# A helical minibinder against a bacterial DUF3168 protein

The binder covers a β-sheet face of a bacterial DUF3168 domain-containing protein, together with the loops at its edges. This surface mixes aromatic and aliphatic side chains with polar and acidic ones. All structures and binding effects described here come from computation, not from experiment.

Target sequence: MIGKVIYGRLSAEPTVIAIVGQKIYPDLTPQDVQYPFCVYTIVNSLPVDYKDGQSNLEEVQFQIDCYTQNYDTTQELANNIRNSLDRFVGSVNGVEVQTIKYMSSDSQVYNPTLNVYWMSIDFMARMKR

Starting binder: NYVKRRRRLIRALHLIVLYFRVFKGSDDEFMDDFYDFLRENGYSGFTDEEIEELEKLFEELRQ

Predicted complex (target, then binder):
């Protein structure tokens, strides 16, 4: 559900597609895809309870991992993804989002074995089922 | 914390796909070498269930 929102917003964001094009994948990258690309993954999803009963809201935690071969490009991509998603409210591909909140970023040390700079960006979304 | 453990496993799952692309040894050597790679990069302490997920993904990749 939230994946339709993530893909819809990122694939329409000029600053993101200028770096990764259409290489925005759910869960895992395909084996033969070249850098740069990003992957979005659902981490957890829980119903939201109000003190007077359950609602139709869910709290979804997700992450987006950015892989490029350049330090500045990785930082730029992560920042552009954050700006595209943080505080978003609206309906995307039939999914109603109450809010998306940027939580944190985690920058990995350059990996010479994989020849990659990598950042992980954590988000929480509150959305209607 | 479930979320912190889950994020860490997700990263290891991404890494196994990327490592499979560059690994040059035999299939019998892969998982041991990958676990060494994970430890070198600060990833250790996975549960048996998490290891099963990683090994299942390796089996899918090698097909």

The binder has three helices, and the first lies across the sheet. Each mutant is built on and compared with the reference, the best design up to that point, beginning with the starting binder. Substitutions always refer to the binder.

## Mutant 1

R7Y/H14R/V22R/L61K appears to impair binding severely. No reliable complex emerges, so only the old contacts offer clues. Tyrosine cannot reproduce binder R7's salt bridge to target D122, and a long arginine may not fit where binder H14 hydrogen-bonds to target D65 and Y67. The reference stays.

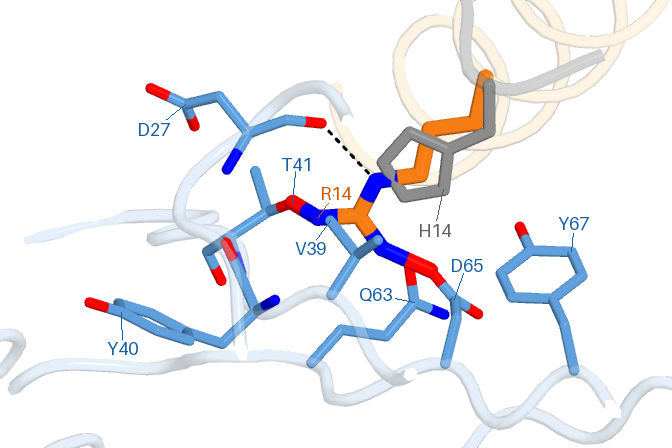
H14R is shown with target D27, V39, D65 and Y67, with the old side chain gray, the new one orange and target residues blue. Dashes in these pictures mark polar contacts in a single prediction; the text counts only contacts that most of the models share.

## Mutant 2

Were the binder to take on R7Q/V17F/R21L/V22L, the predicted result would be a large loss of binding. Its placement becomes uncertain. Glutamine removes the charge facing target D122, and leucine cannot make binder R21's side-chain hydrogen bonds near the backbone of target V33. Either might contribute, and the set is dropped.

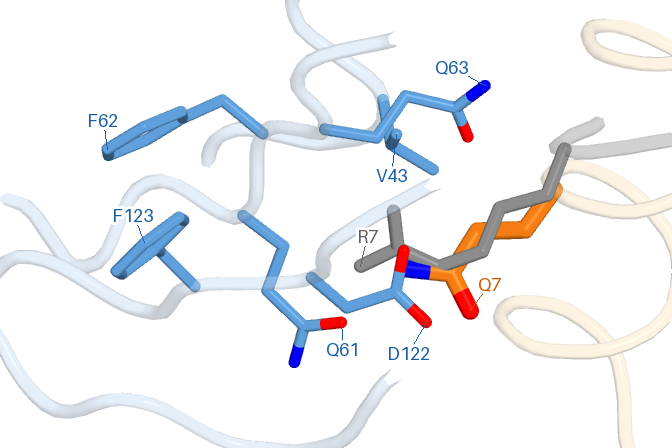
R7Q is shown with target V43, Q63 and D122.

## Mutant 3

Following Y2R/K4R/L15M/F20Y, predicted binding is essentially unaltered. Binder M15 rests against target W118 as leucine did, position 4 stays off the target, and position 20 still only grazes target Q31. Binder R2 loosens the contact with target N44. The interface changes little, and the reference is retained.

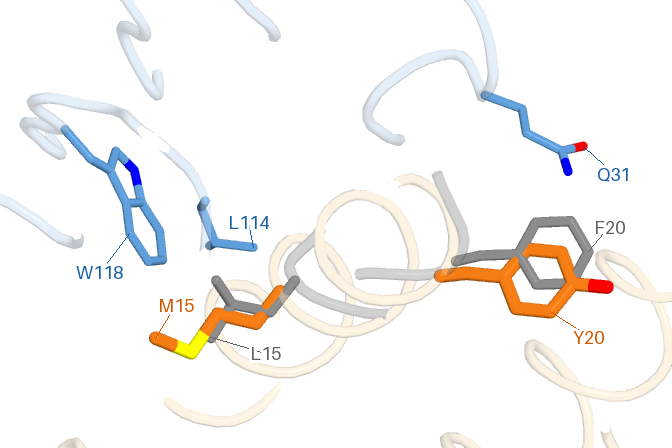
L15M and F20Y are shown with target Q31, L114 and W118.

## Mutant 4

R7K/I10F/Y43N/L61S is predicted to impair binding sharply. Binder K7 keeps the salt bridge to target D122 but loses the hydrogen bond to target Q63. Neither it nor binder F10 covers target V43 as their predecessors did. Binder S61 releases target Q31, and binder L57 leaves target L28. Lost packing at both sites may explain the decline, and nothing is kept.

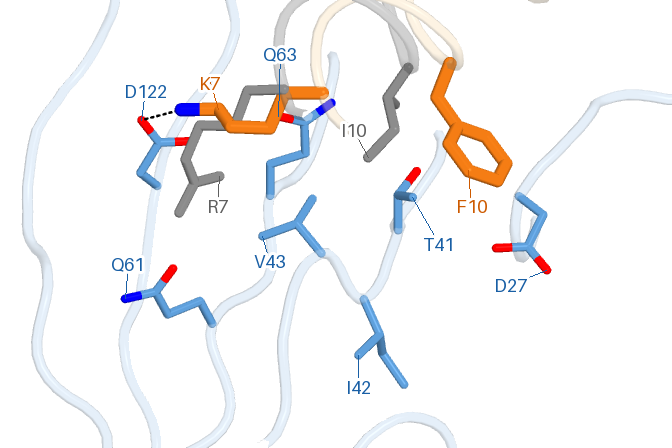
R7K and I10F are shown with target D27, T41, V43, Q63 and D122.

## Mutant 5

With R7K/L15M/F23M/K56E, the expected result would be a large loss of binding. Binder M15 and M23 both reach target L114, but binder K7 loses target Q63 while keeping its salt bridge. Binder H14 also shifts from target V39, D65 and Y67 toward T41. The added nonpolar contact seemingly fails to offset this rearrangement, and the reference stands.

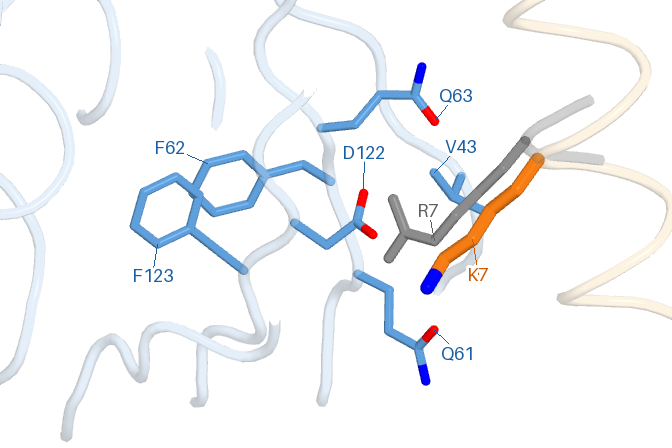
R7K is shown with target V43, Q63 and D122.

## Mutant 6

Following R11L/H14Q/R21D/N41Q, predicted binding is enhanced. Binder Q14 trades histidine's hydrogen bonds for new ones to the backbone and side chain of target T29, an arrangement well suited to an amide that both donates and accepts. Binder D21 bonds to the backbone of target D32, despite their like charges, and binder Q41 preserves the bond to target N111.

Binder L11 gives up arginine's salt bridge to target D106 and sits lightly against the sheet. A better fit to the target loop may outweigh that loss, although no substitution is tested alone. This mutant becomes the reference.

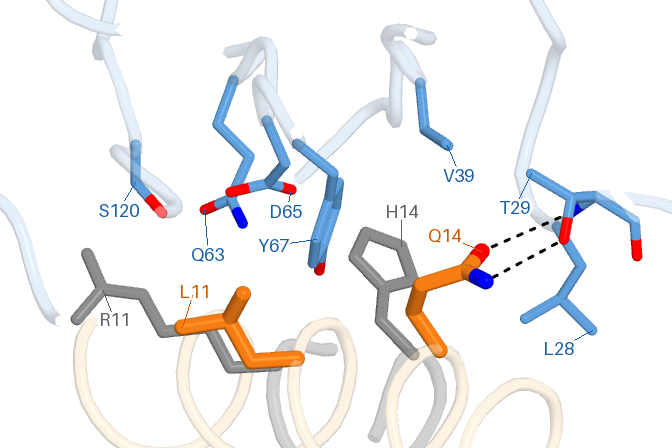
H14Q and R11L are shown with target L28, T29, D65, Y67 and S120.

## Mutant 7

A12M/Y19F/F58L appears to improve binding in the model. Binder positions 12 and 58 make no lasting contact with the target, and binder F19 only brushes target T113, where tyrosine packed. Binder V22 now settles against target L114, while binder I10 loses target V43. These contacts do not clearly explain the gain, which might involve packing within the binder. All three substitutions carry forward.

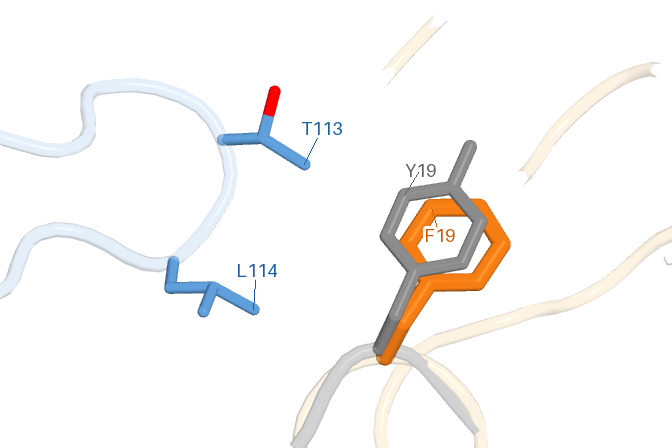
Y19F is shown with target T113 and L114.

## Mutant 8

Were the binder to adopt Y2W/R6A/L11Q, predicted binding would fall steeply. The model finds no dependable arrangement. Alanine removes most of the side chain lying on target V43, and glutamine puts a polar group where binder L11 now meets target W118. Both plausibly reduce nonpolar burial, and the mutant is set aside.

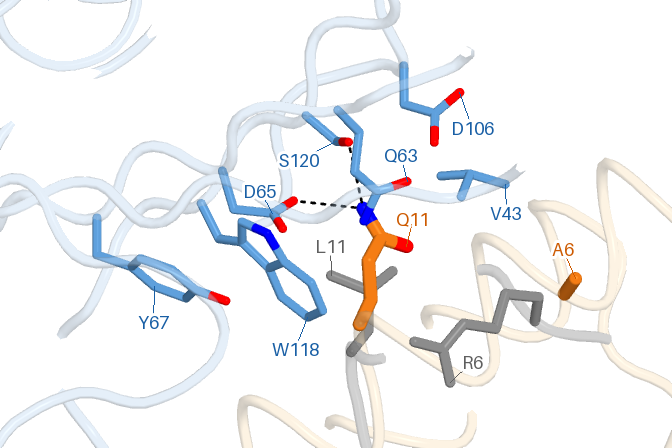
L11Q and R6A are shown with target V43, Y67, D106 and W118.

## Mutant 9

Following L11F/V22R/F37W, computed binding is greatly reduced. Binder F11 still meets target W118, but binder R22 loses valine's contact with target L114. Binder W37 retains target T113 and L114 while losing N111. This loop may suit compact nonpolar partners better than larger or charged ones. The reference is unchanged.

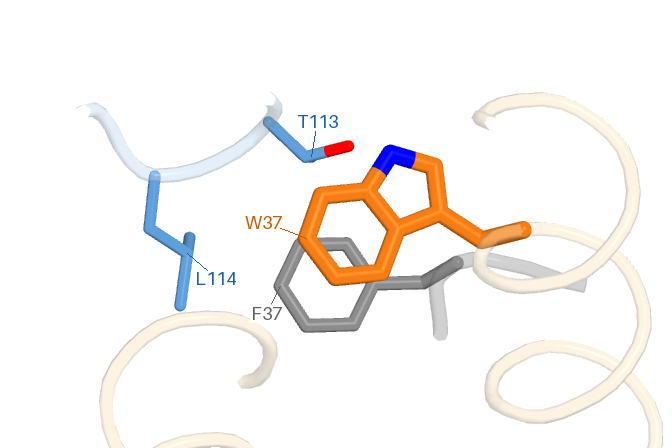
F37W is shown with target T113 and L114, with the old binder laid onto the new pose.

## Mutant 10

R7S/V22L/F37Y/L61F is predicted to impair binding heavily, leaving the complex poorly defined. Serine is too short and lacks the charge to replace binder R7, which in this reference pairs with both target D106 and D122. The other substitutions enlarge side chains already touching target L114 or Q31 and could crowd them. None is kept.

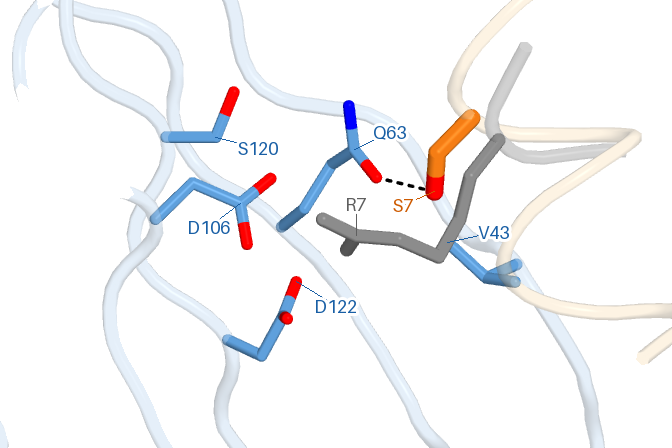
R7S is shown with target V43, Q63, D106 and D122.

## Mutant 11

Were the binder to take on R7W/Q14H/F20R/F37K, a large loss of binding would be expected. No convincing binding mode is found. The set removes the charge at binder position 7, replaces the amide bonded to target T29, and swaps rings lying on target Q31 and L114 for charged side chains. The causes cannot be separated, and the reference holds.

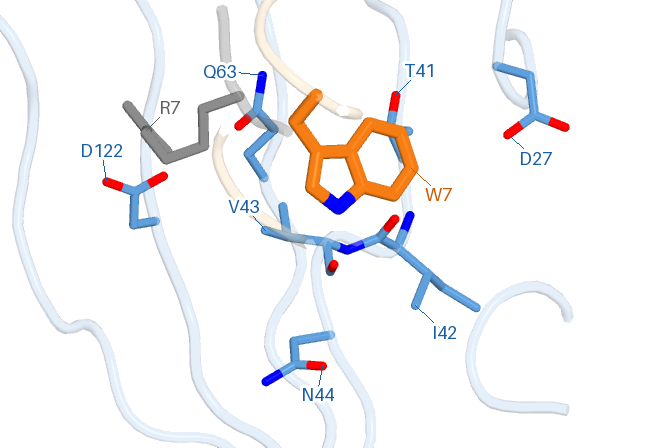
R7W is shown with target V43, Q63 and D122, with the mutant laid onto the earlier design's pose.

## Mutant 12

Following Y2R/V3A/E40A/Q41R, predicted binding is much reduced, and the binder's position is unresolved. Binder Y2, V3 and E40 touch the target only lightly in the reference, whereas binder Q41 hydrogen-bonds to target N111. Losing that amide pairing is a possible cause, though an unproven one. The set is dropped.

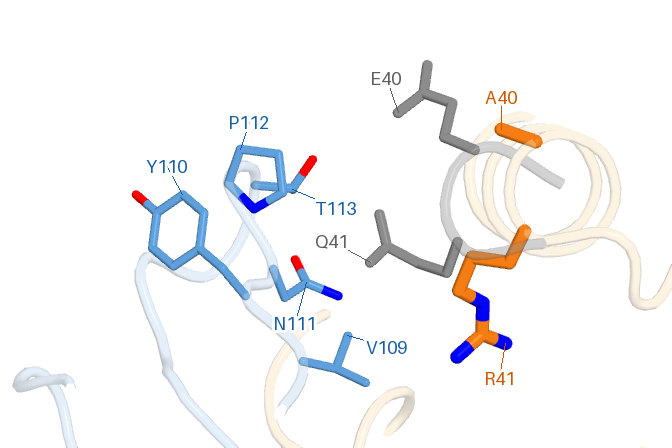
Q41R and E40A are shown with target N111 and T113, with the mutant laid onto the earlier design's pose.

## Mutant 13

R7W/I10S/D21P/E40G appears to impair binding greatly. Binder W7 lies on target T41 and V43 but makes none of arginine's polar bonds. Binder S10 scarcely reaches target T41, and binder P21 abandons target Q31 and D32. Proline and glycine also tend to destabilize helices, which could compound these losses. The reference stays.

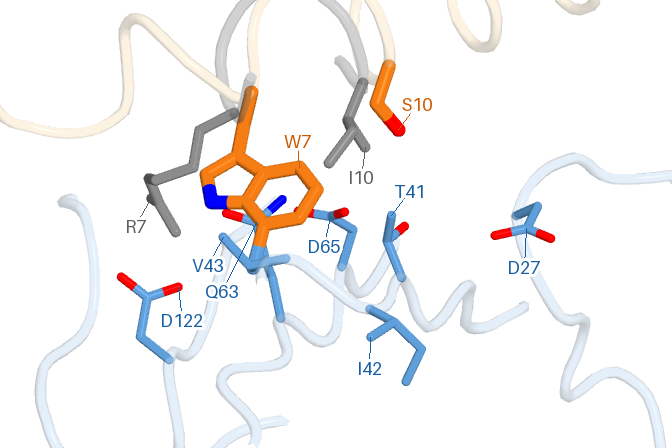
R7W and I10S are shown with target D27, T41, V43, Q63 and D122.

## Mutant 14

With V22L/L57I/L61V, the predicted result would be a large loss of binding. Although the substitutions are conservative, no trustworthy complex forms. The original side chains meet target L114, L28 and Q31, respectively, so shape may matter here as much as hydrophobicity. Isoleucine and valine also favor helices less than leucine does. Nothing carries forward.

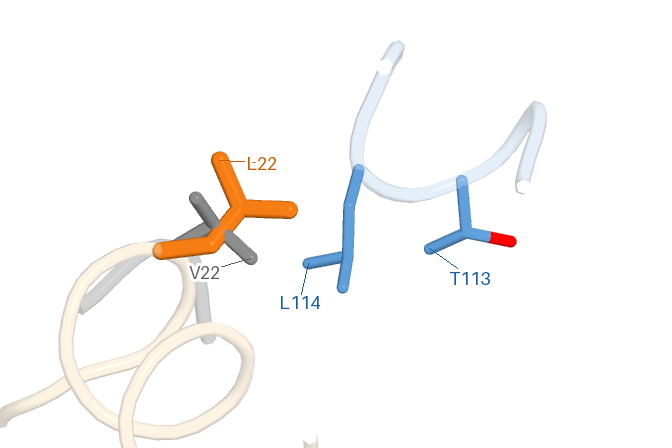
V22L is shown with target T113 and L114.

## Mutant 15

Following V3I/R6K/R7M, modelled binding is sharply reduced, with no settled placement. Methionine could still cover target V43, but it cannot form binder R7's salt bridges to target D106 and D122. The lost charge is a likely contributor, though the other substitutions also lie beside target V43. The reference stands.

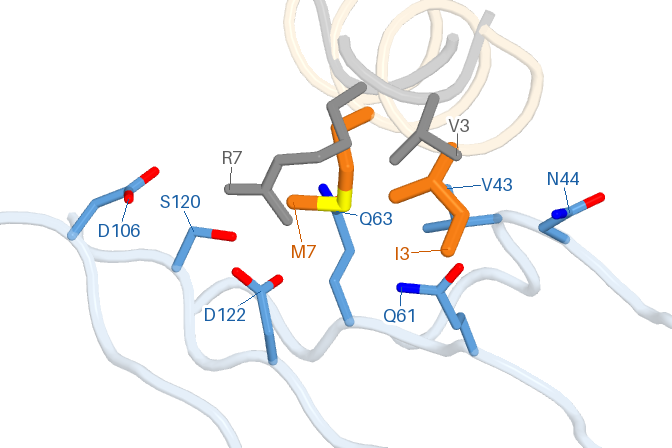
R7M and V3I are shown with target V43, Q63, D106 and D122, with the mutant laid onto the earlier design's pose.

## Mutant 16

N1S/R7K/Q14H/Q41N is predicted to impair binding severely, and its docking is uncertain. Lysine preserves the positive charge, but binder positions 14 and 41 revert to their starting residues. Histidine may miss glutamine's bonds to target T29, as it did in the starting design. Asparagine originally bonded to target N111, making it a less obvious suspect. The mutant is set aside.

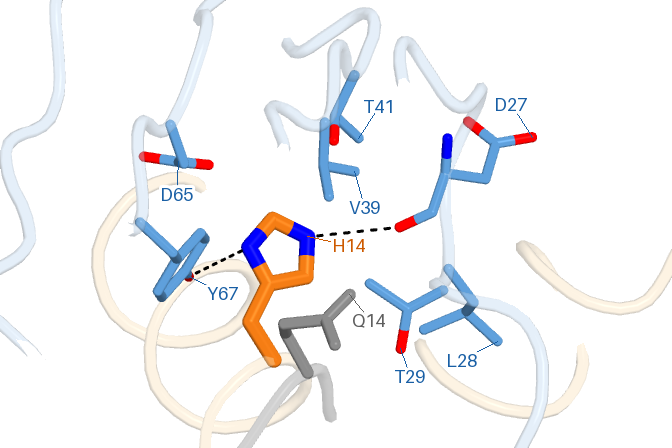
Q14H is shown with target L28, T29, D65 and Y67.

## Mutant 17

Were the binder to acquire V17L/F20W/D21S/Y43R, predicted binding would drop steeply. The model cannot place it reliably. Binder positions 17, 20 and 21 all face the loop from target L28 to D32. Larger side chains could crowd this loop, while serine may not reach the backbone of target D32. The reference is retained.

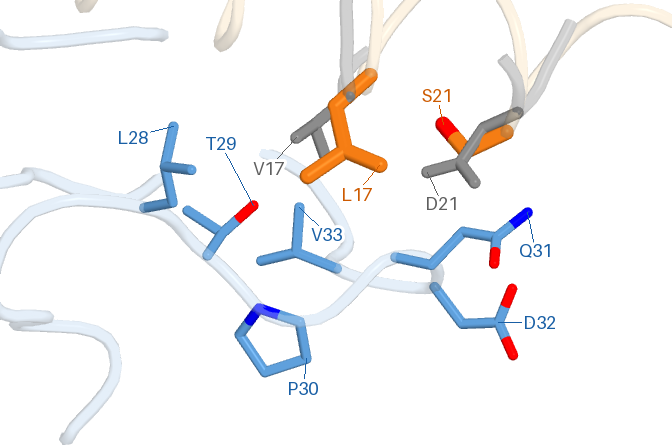
D21S and V17L are shown with target L28, T29, P30, Q31 and D32.

## Mutant 18

Following N1S/R7K/L15M/L38M, predicted binding is enhanced. Binder K7 loses the salt bridge to target D106 but keeps the one to D122, along with its contacts to target V43 and Q63. Flexible binder M15 reaches target Y67, where leucine only skimmed target L114, and binder V3 closes onto target V43. Binder S1 and M38 stay off the target.

R7K and L15M both appear in mutant 5, where lysine loses target Q63, so their value seems to depend on the surrounding residues. All four substitutions enter the reference.

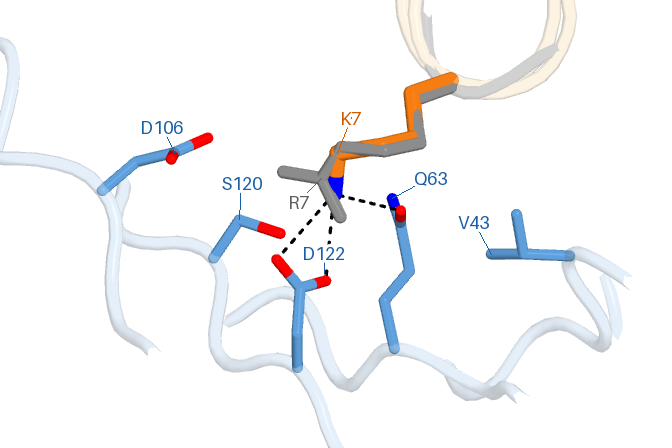
R7K is shown with target V43, Q63, D106 and D122.

## Mutant 19

V3L/L11I/Q14W/M15Y appears to impair binding greatly, and no credible complex is obtained. Tryptophan cannot reproduce binder Q14's amide bonding to target T29. Bulky rings at binder positions 14 and 15 might also crowd target Y67, which both earlier side chains contact. The reference is unchanged.

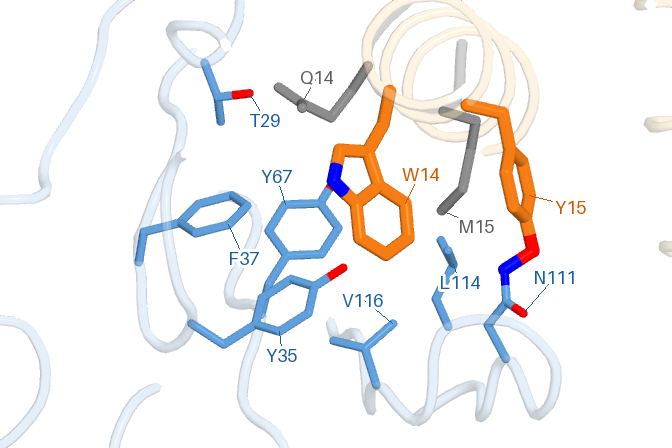
Q14W and M15Y are shown with target T29, F37, Y67 and L114.

## The final design

The best design is mutant 18, which also carries the substitutions of mutants 6 and 7. Its predicted binding is far better than that of the starting binder, and its interface is modelled with confidence.

Final binder: SYVKRRKRLILMLQMIVLFFDVFKGSDDEFMDDFYDFMREQGYSGFTDEEIEELEKLLEELRQ

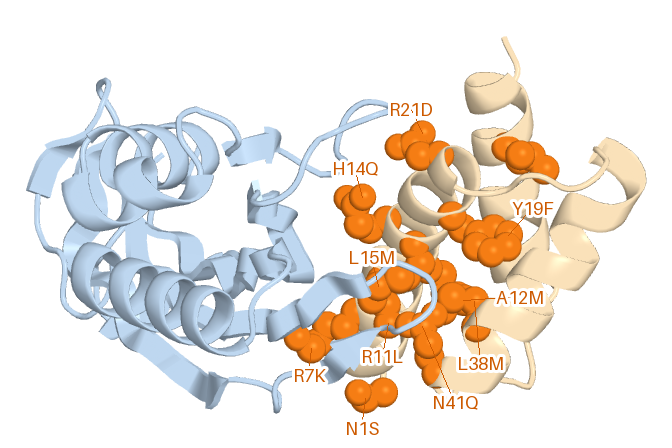
The final complex is shown with the target pale blue, the binder pale orange and side chains that differ from the start as orange spheres.

## What this target wants

Because substitutions always come in groups, preferences at single positions are inferences. On the sheet, the predictions favor a long, positive side chain at binder position 7, either lysine or arginine, that pairs with target D122 and also reaches V43 and Q63. Nonpolar binder I10, L11, M15 and L18 complete this face, covering target T41, W118, Y67 and F37.

Along the loop from target L28 to D32, the predictions favor glutamine at binder position 14 for hydrogen bonding to target T29, and accommodate aspartate at 21 against the backbone of target D32. Binder F20, L57 and L61 supply the packing around target L28 and Q31. At the loop from target N111 to L114, the favored binder residues are a small valine at 22, phenylalanine at 37 and an amide at 41.

The predictions argue against removing the charge at binder position 7, putting bulky residues at 14, enlarging 22, or replacing the leucine at 61 or the phenylalanine at 37. Every mutant containing one of these substitutions is predicted to bind far worse than its reference.